User: How does a small binder cover a helical surface where oily methionine and leucine side chains sit among charged ones? The target is a YCII-related domain-containing protein from Alphaproteobacteria, and the minibinder has 67 residues.

Target: MYYAILAYHEEGVVESWSKEEDAALMTELLEVNDRLVAEKSLGPAARLGPPQGAVTLRGKGAGLVIDGPFAETKEQLLGFYVVDFPTLDAAVAAARDLRRVNPTAVYEIRPISLYLPGAPLSSGEGG

Starting binder: SEAEALATARIVFRYMAEEALRRGDSPEEVRPIFEVLYDGFVKRGFDAAAVRQIFRDEFARYLELAR

In silico complex, binder last:
């Protein structure tokens, strides 16, 4: 079964990290990713840019572009993982491993009911 | 595979360089960040020479774009 693991941080927490702290955290998070890849449990993962760079398309018809995320929230979505585990409890265990290295993060784990992988998106592959 | 792992390392170095460009960081500010990444990858068992070559390639690219 596929699950989304959605990583959230409180507003301001990520901005408080030095660039060096962020780099160190990144290498530690990638260690967890490597173990999940070795287990064949990790699909796509991404870090999102800050919410200040987001825009929201909403309203009638083709919609209007509004600056900012769709809602103001205390905890902001900053990344995601797609994982393959037999149970929700197994996906939660994987999220615990991520949280051990990133303890200020909040992880939302949701079953994926429909997964459409699309074409590869990397340079020159998915065009 | 080792090639895929090194490709991931290059993506992370590239990401840190692109963030530095967006912030207007100087090369003197970026080099310590790259050293932290290097140390982290080597600590994880990556081949030190391969990671150092990624470091050099991505830092050179950063310097060219930062002009």
């Amino acid at each position: 079964m596929y699950y989304a693991i959605l990583a959230y941080h409180e507003e301001g927490v990520v901005e408080s990290w030095s660039k060096e702290e962020d780099a160190a955290l990144m290498t530690e998070l990638l260690e967890v990713n490597d173990r999940l890849v070795a287990e064949k449990s990790l699909g796509p993962a991404a870090r999102l840019g800050p919410p200040q760079g987001a825009v929201t398309l909403r309203g009638k018809g083709a919609g209007l572009v509004i600056d900012g995320p769709f809602a103001e929230t205390k905890e902001q979505l900053l990344g995601f993982y797609v994982v393959d585990f037999p149970t929700l409890d197994a996906a939660v265990a994987a999220a615990r491993d991520l949280r051990r290295v990133n303890p200020t993060a909040v992880y939302e784990i949701r079953p994926i009911s429909l997964y459409l992988p699309g074409a590869p998106l990397s340079s020159g592959e998915g065009g | 595979s080792e090639a895929e792992a090194l490709a991931t390392a290059r993506i992370v170095f590239r990401y840190m360089a692109e963030e530095a460009l967006r912030r207007g960081d100087s090369p003197e500010e970026v080099r310590p960040i790259f050293e932290v990444l290097y140390d982290g990858f080597v600590k994880r068992g990556f081949d030190a020479a391969a990671v150092r070559q990624i470091f050099r390639d991505e830092f050179a690219r950063y310097l060219e774009l930062a002009r």

Expert: It has to bury the nonpolar groups while leaving the charges with water or a partner. At the start, binder helix 1 presents T8, V12, Y15 and M16, and helix 2 presents I33, V36, L37, F41 and R44. All structures and outcomes here are computed, not measured. Each mutant is built on and compared with the baseline, the best design so far.

User: Is the R44->P mutant a better binder than the start?

Expert: No, they are predicted to be on par, so the baseline stays. R44 forms a salt bridge with target D34, hydrogen bonds to the backbone of target T27 and L30, and rests against L30 and E31. Proline keeps only the E31 contact, which suggests that the others add little here.

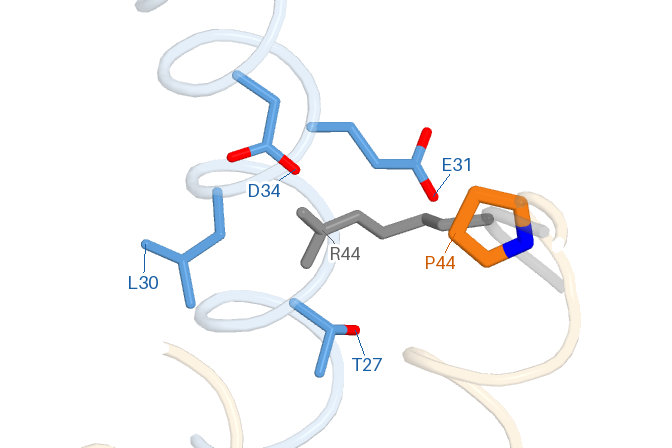
R44->P near target T27, L30, E31 and D34, with the old side chain gray, the new one orange and target residues blue. Throughout, dashed lines are the polar contacts of just the one model drawn; the text follows the consensus of the predictions, so the two can differ.

User: Would M16->Y lose grip on the target?

Expert: No, its predicted grip tightens greatly, and it becomes the baseline. Like methionine, tyrosine lies against target D22, A23 and M26, but it adds hydrogen bonds to the side chain and backbone of D22. Binder Y15 loses contact with target M26. The likely advantage is a ring that preserves the packing while its hydroxyl reaches a polar partner.

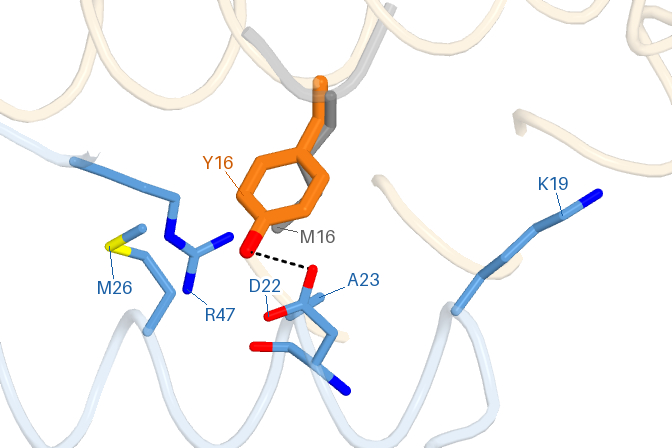
M16->Y with target D22, A23 and M26.

User: Is binding diminished in G40->D + F41->T?

Expert: Yes, predicted binding is sharply diminished. In helix 2, D40 gains a hydrogen bond to target T27, which glycine only grazes. However, T41 gives up the phenylalanine's packing against target T27 and L30, and binder L37 leaves target A23. Lost nonpolar cover or a partly buried charge could be responsible, and this pair cannot separate them.

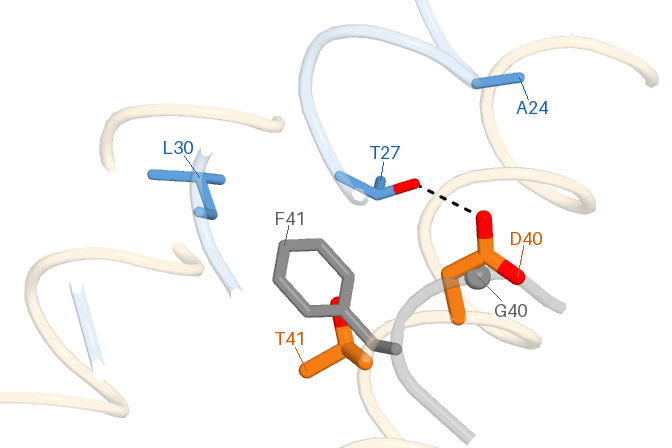
G40->D + F41->T beside target A24, T27 and L30.

User: Does T8->R reduce how well the binder holds on?

Expert: No, the modelled hold becomes firmer, and R8 is carried forward. Threonine only brushes target L30 in the baseline, whereas arginine reaches target D34 for a salt bridge and lies against target V37. Binder V12 shifts from target L30 to M26, and binder E29 loses its salt bridge to target K19. A long, positive side chain seems to suit this acidic spot.

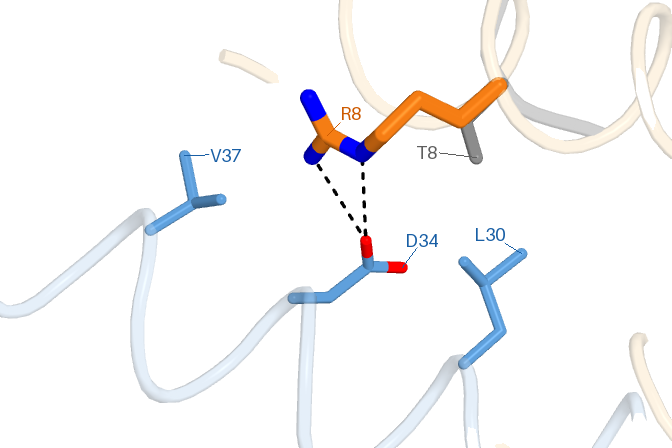
T8->R with target L30, D34 and V37.

User: Would you call Y15->D + R44->K stronger or weaker?

Expert: Much weaker, by prediction. R44 now pairs with target E28 and E31, and lysine keeps both salt bridges. Aspartate replaces the tyrosine's hydrogen bond and packing against target R47 with a salt bridge. That casts suspicion on the missing ring, though neither substitution is isolated here.

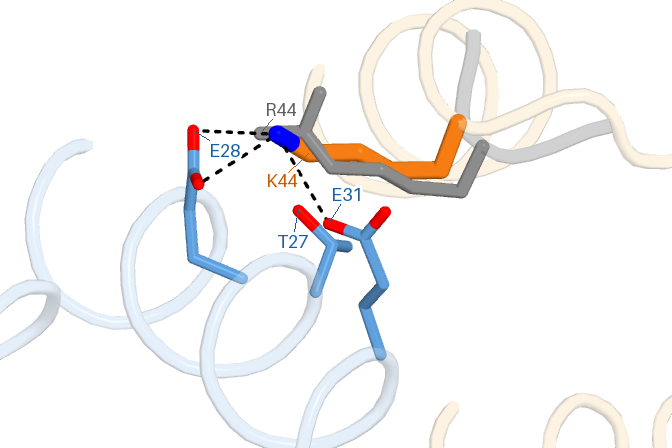
R44->K near target T27, E28 and E31.

User: Is L37->Y a better binder than the baseline?

Expert: No, it is predicted to be far poorer. Leucine sits against target A23, and tyrosine extends to target M26 and T27 as well. Some contacts appear elsewhere, but binder R8, V12 and Y15 lose their packing against target V37, M26 and R47, respectively. The larger ring may push helix 1 out of its preferred position.

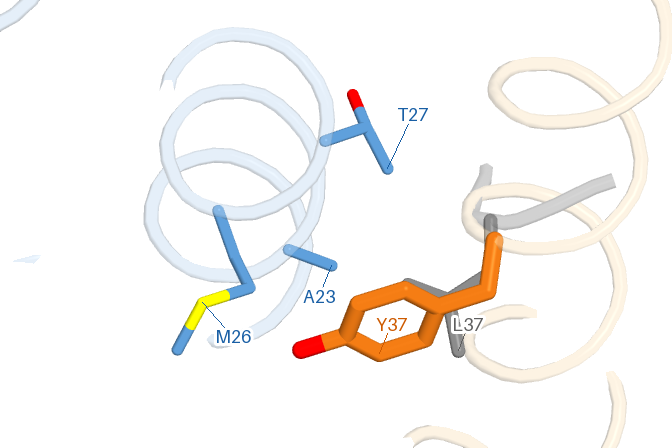
L37->Y beside target A23, M26 and T27.

User: Would R23->L loosen the grip?

Expert: No, the computed grip stays about the same, and the baseline keeps R23. This helix 1 arginine lies against target K19, bringing two positive charges close. Leucine removes the repulsion but also most of the contact, so the effects may cancel, or both may be small.

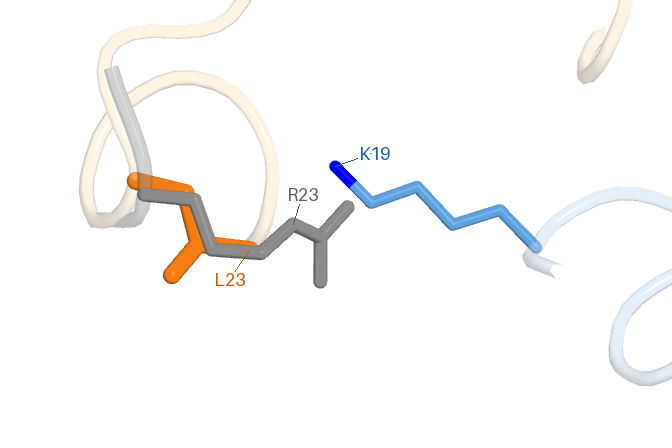
R23->L next to target K19.

User: Is binding diminished with Y15->E?

Expert: Yes, greatly diminished in the prediction. Glutamate makes a salt bridge with target R47 in place of the tyrosine's hydrogen bond and packing. This substitution stands alone, so it shows that position 15 matters. A ring lying against arginine is probably worth more here than an ion pair competing with water, which also fits the aspartate mutant.

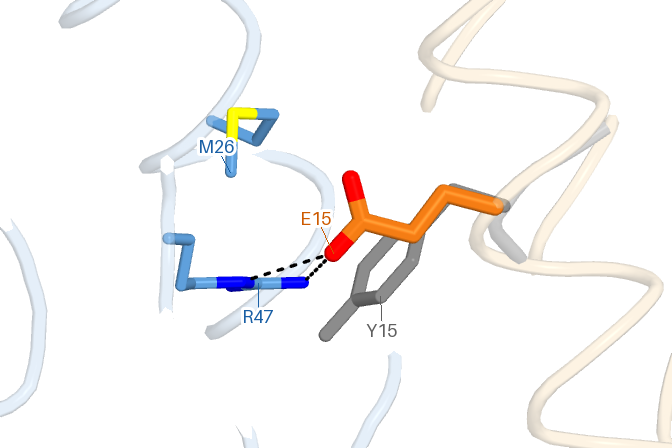
Y15->E with target M26 and R47.

User: Does R23->E + G40->Y reduce the hold?

Expert: Yes, the expected hold is greatly reduced. The binder cannot be placed reliably, so there are no new contacts to interpret. In the baseline, R23 meets target K19 and G40 just reaches target T27. Tyrosine might not fit where glycine sits, but that is an inference from a double substitution.

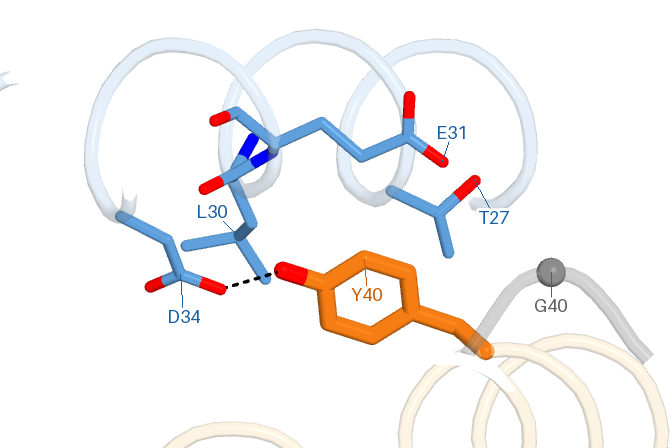
G40->Y near target T27, L30, E31 and D34.

User: Is L37->Q stronger or weaker?

Expert: Weaker, as modelled. Glutamine trades the leucine's packing against target A23 for hydrogen bonds to that residue's backbone and to target T27. Among other shifts, binder R8 loses both target D34 and V37. The new bonds apparently do not repay the rearrangement and the cost of taking an amide out of water.

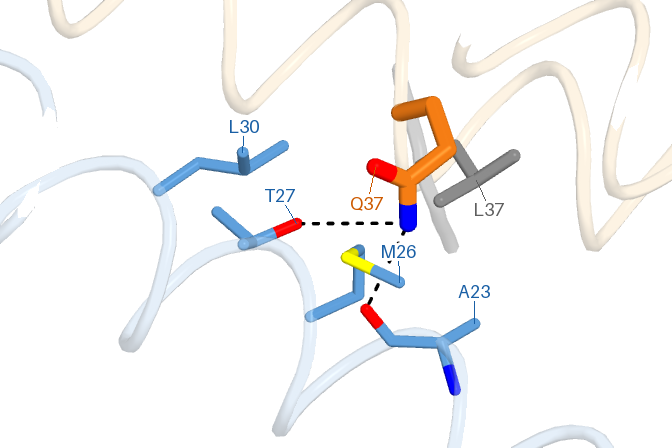
L37->Q with target A23, M26, T27 and L30.

User: Does L37->W make a better binder?

Expert: No, a far poorer one is predicted. Leucine fits against target A23, but with tryptophan no trustworthy bound arrangement emerges, so contacts cannot explain the result. Taken with tyrosine and glutamine, it suggests that this position needs a nonpolar side chain of moderate size.

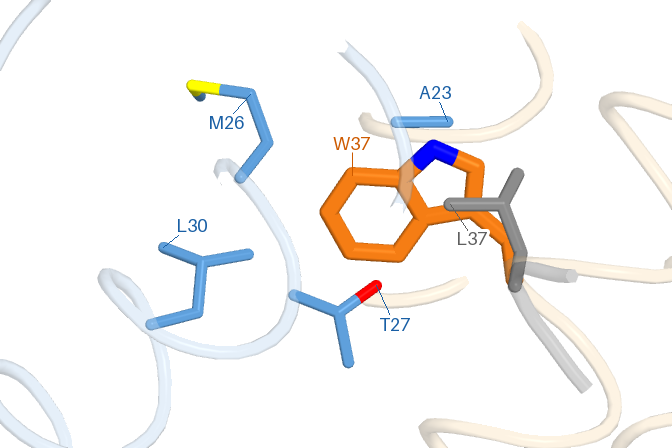
L37->W beside target A23, M26, T27 and L30.

User: Would I33->F lose grip?

Expert: Yes, its predicted grip loosens a great deal. Phenylalanine keeps the isoleucine's contact with target K19 and adds target E20, while binder D25 and E29 also engage K19. Farther away, binder R8 loses target V37, binder F41 loses target T27, and binder V12 moves from target M26 to L30. Extra bulk at this end may tilt the whole interface.

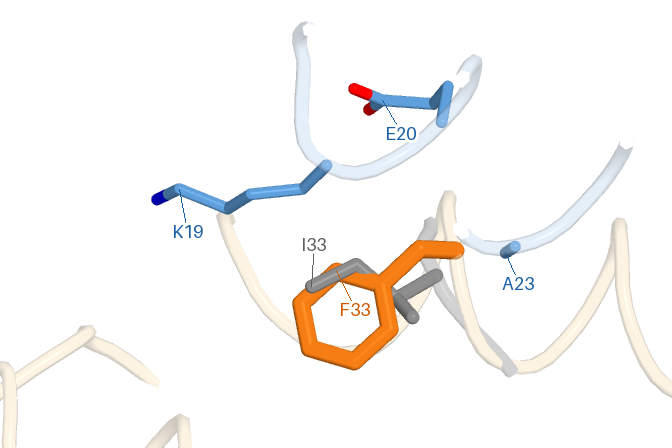
I33->F with target K19, E20 and A23.

User: Is binding diminished in R23->D?

Expert: No, it is computed to be about the same, so the baseline is unchanged. Aspartate turns the like-charge encounter with target K19 into a salt bridge. However, binder E19 now sits near the similarly negative target D22, and binder Y15 stops packing against target R47. With leucine also neutral, position 23 looks tolerant.

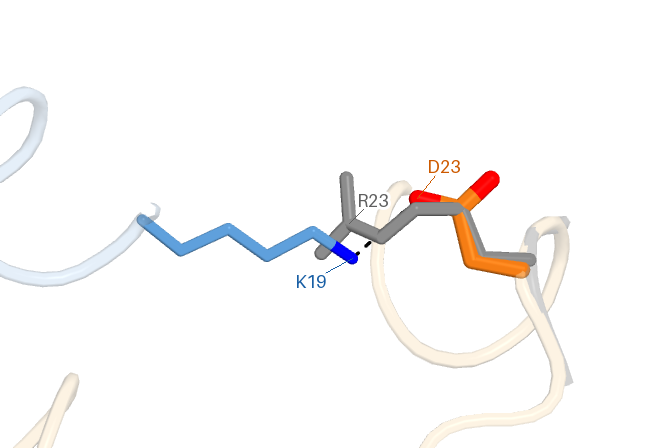
R23->D next to target K19.

User: Does I33->V + F41->M reduce the hold?

Expert: No, the predicted hold becomes firmer, and both substitutions enter the baseline. Valine still meets target K19, while methionine only skims target T27 and L30, where phenylalanine packs. Binder V12 and the loop residue F46 gain contact with target L30, and binder E29 regains its salt bridge to K19. Slimmer side chains may let their neighbours settle closer, but neither substitution can take the credit alone.

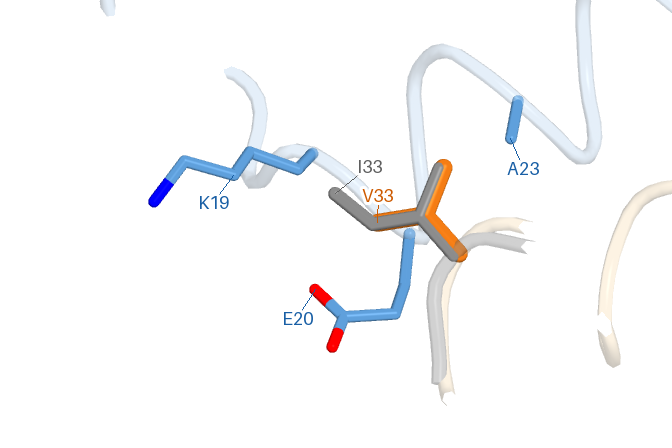
I33->V with target K19, E20 and A23.

User: Would you call Y16->W + G40->T stronger or weaker?

Expert: Far weaker, according to the prediction. Tryptophan keeps the tyrosine's packing and adds target K19, but loses the hydrogen bonds to target D22. Threonine presses against target T27, which glycine hardly reaches. Despite some new packing elsewhere, binder Y15 lets go of target R47 and binder F46 of target L30. The missing hydroxyl, crowding at either position, or both could be responsible.

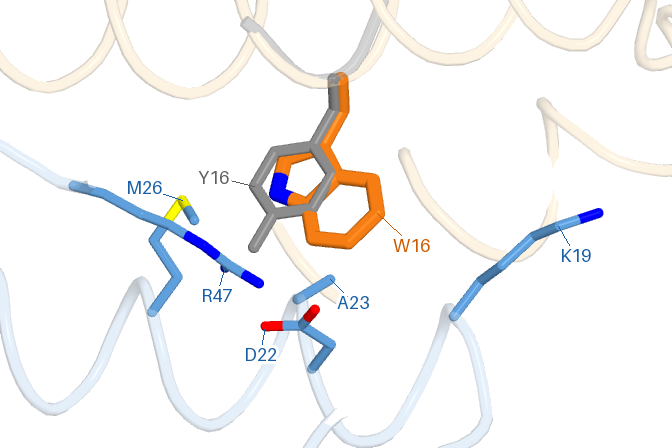
Y16->W near target K19, D22, A23, M26 and R47.

User: Is R14->K a better binder than the baseline?

Expert: No, they are predicted to be on par, and R14 stays. Neither side chain makes a lasting target contact from this helix 1 position, and the charge is conserved, so the interface probably changes little.

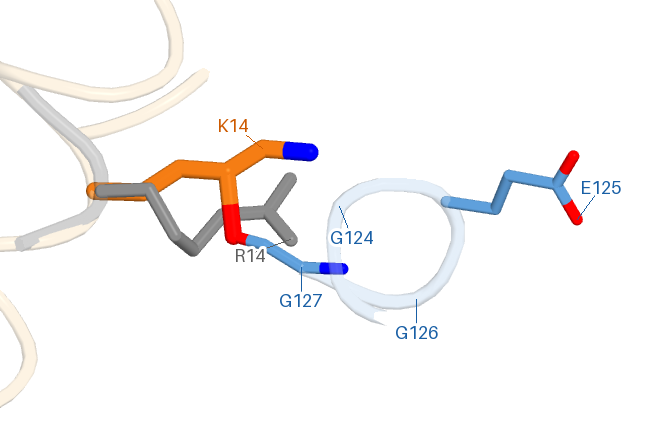
R14->K with target G124, E125, G126 and G127.

User: Would I11->Y + F46->L lose grip?

Expert: Yes, the modelled grip loosens sharply. In helix 1, I11 has no consistent target partner, and tyrosine only grazes target G126. In the loop, leucine loses the phenylalanine's contact with target L30. Binder M41 and R44 move onto L30, and R44 exchanges its salt bridges with target E28 and E31 for one with target D34. Losing the loop's ring is a plausible cause, but Y11 may contribute too.

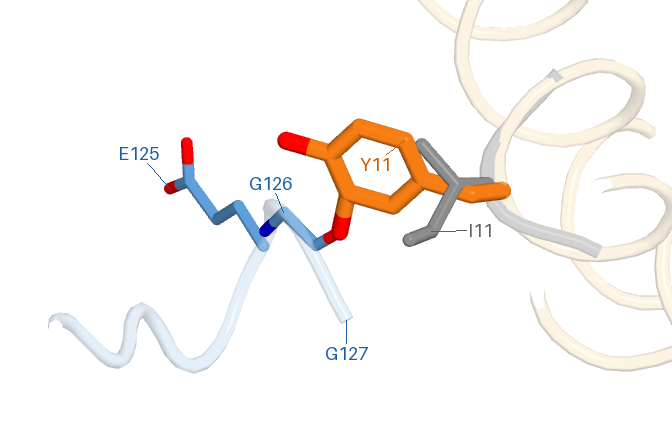
I11->Y with target E125, G126 and G127.

User: Which design ranks best overall?

Expert: It carries T8->R + M16->Y + I33->V + F41->M. It is predicted to bind far better than the start, and its interface is modelled with confidence.

Final binder: SEAEALARARIVFRYYAEEALRRGDSPEEVRPVFEVLYDGMVKRGFDAAAVRQIFRDEFARYLELAR

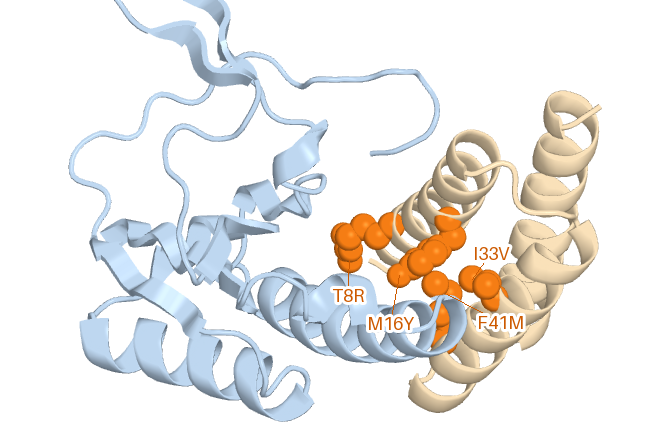
The final complex, with the target pale blue, the binder pale orange and the side chains that differ from the start as orange spheres.

User: What does this target want from a binder?

Expert: On binder helix 1, the predictions favor side chains that combine packing with a polar interaction: tyrosine at 16 for target D22, A23 and M26, tyrosine at 15 for target R47, and arginine at 8 for target D34 and V37. Nonpolar binder V12 covers target M26 and L30, with the loop's F46 joining it at L30.

On binder helix 2, they favor modest nonpolar side chains: leucine at 37 against target A23, and valine at 33 together with methionine at 41. Binder V36 covers target E20, A23 and A24, though it is never varied. Glycine is the cautious choice at 40, since every replacement fares badly, albeit always alongside another substitution. Binder positions 14, 23 and 44 tolerate the single substitutions tried.

The predictions argue against large rings at binder positions 33 and 37, glutamine at 37, and trading the ring at 15 for an acid, even when a salt bridge results.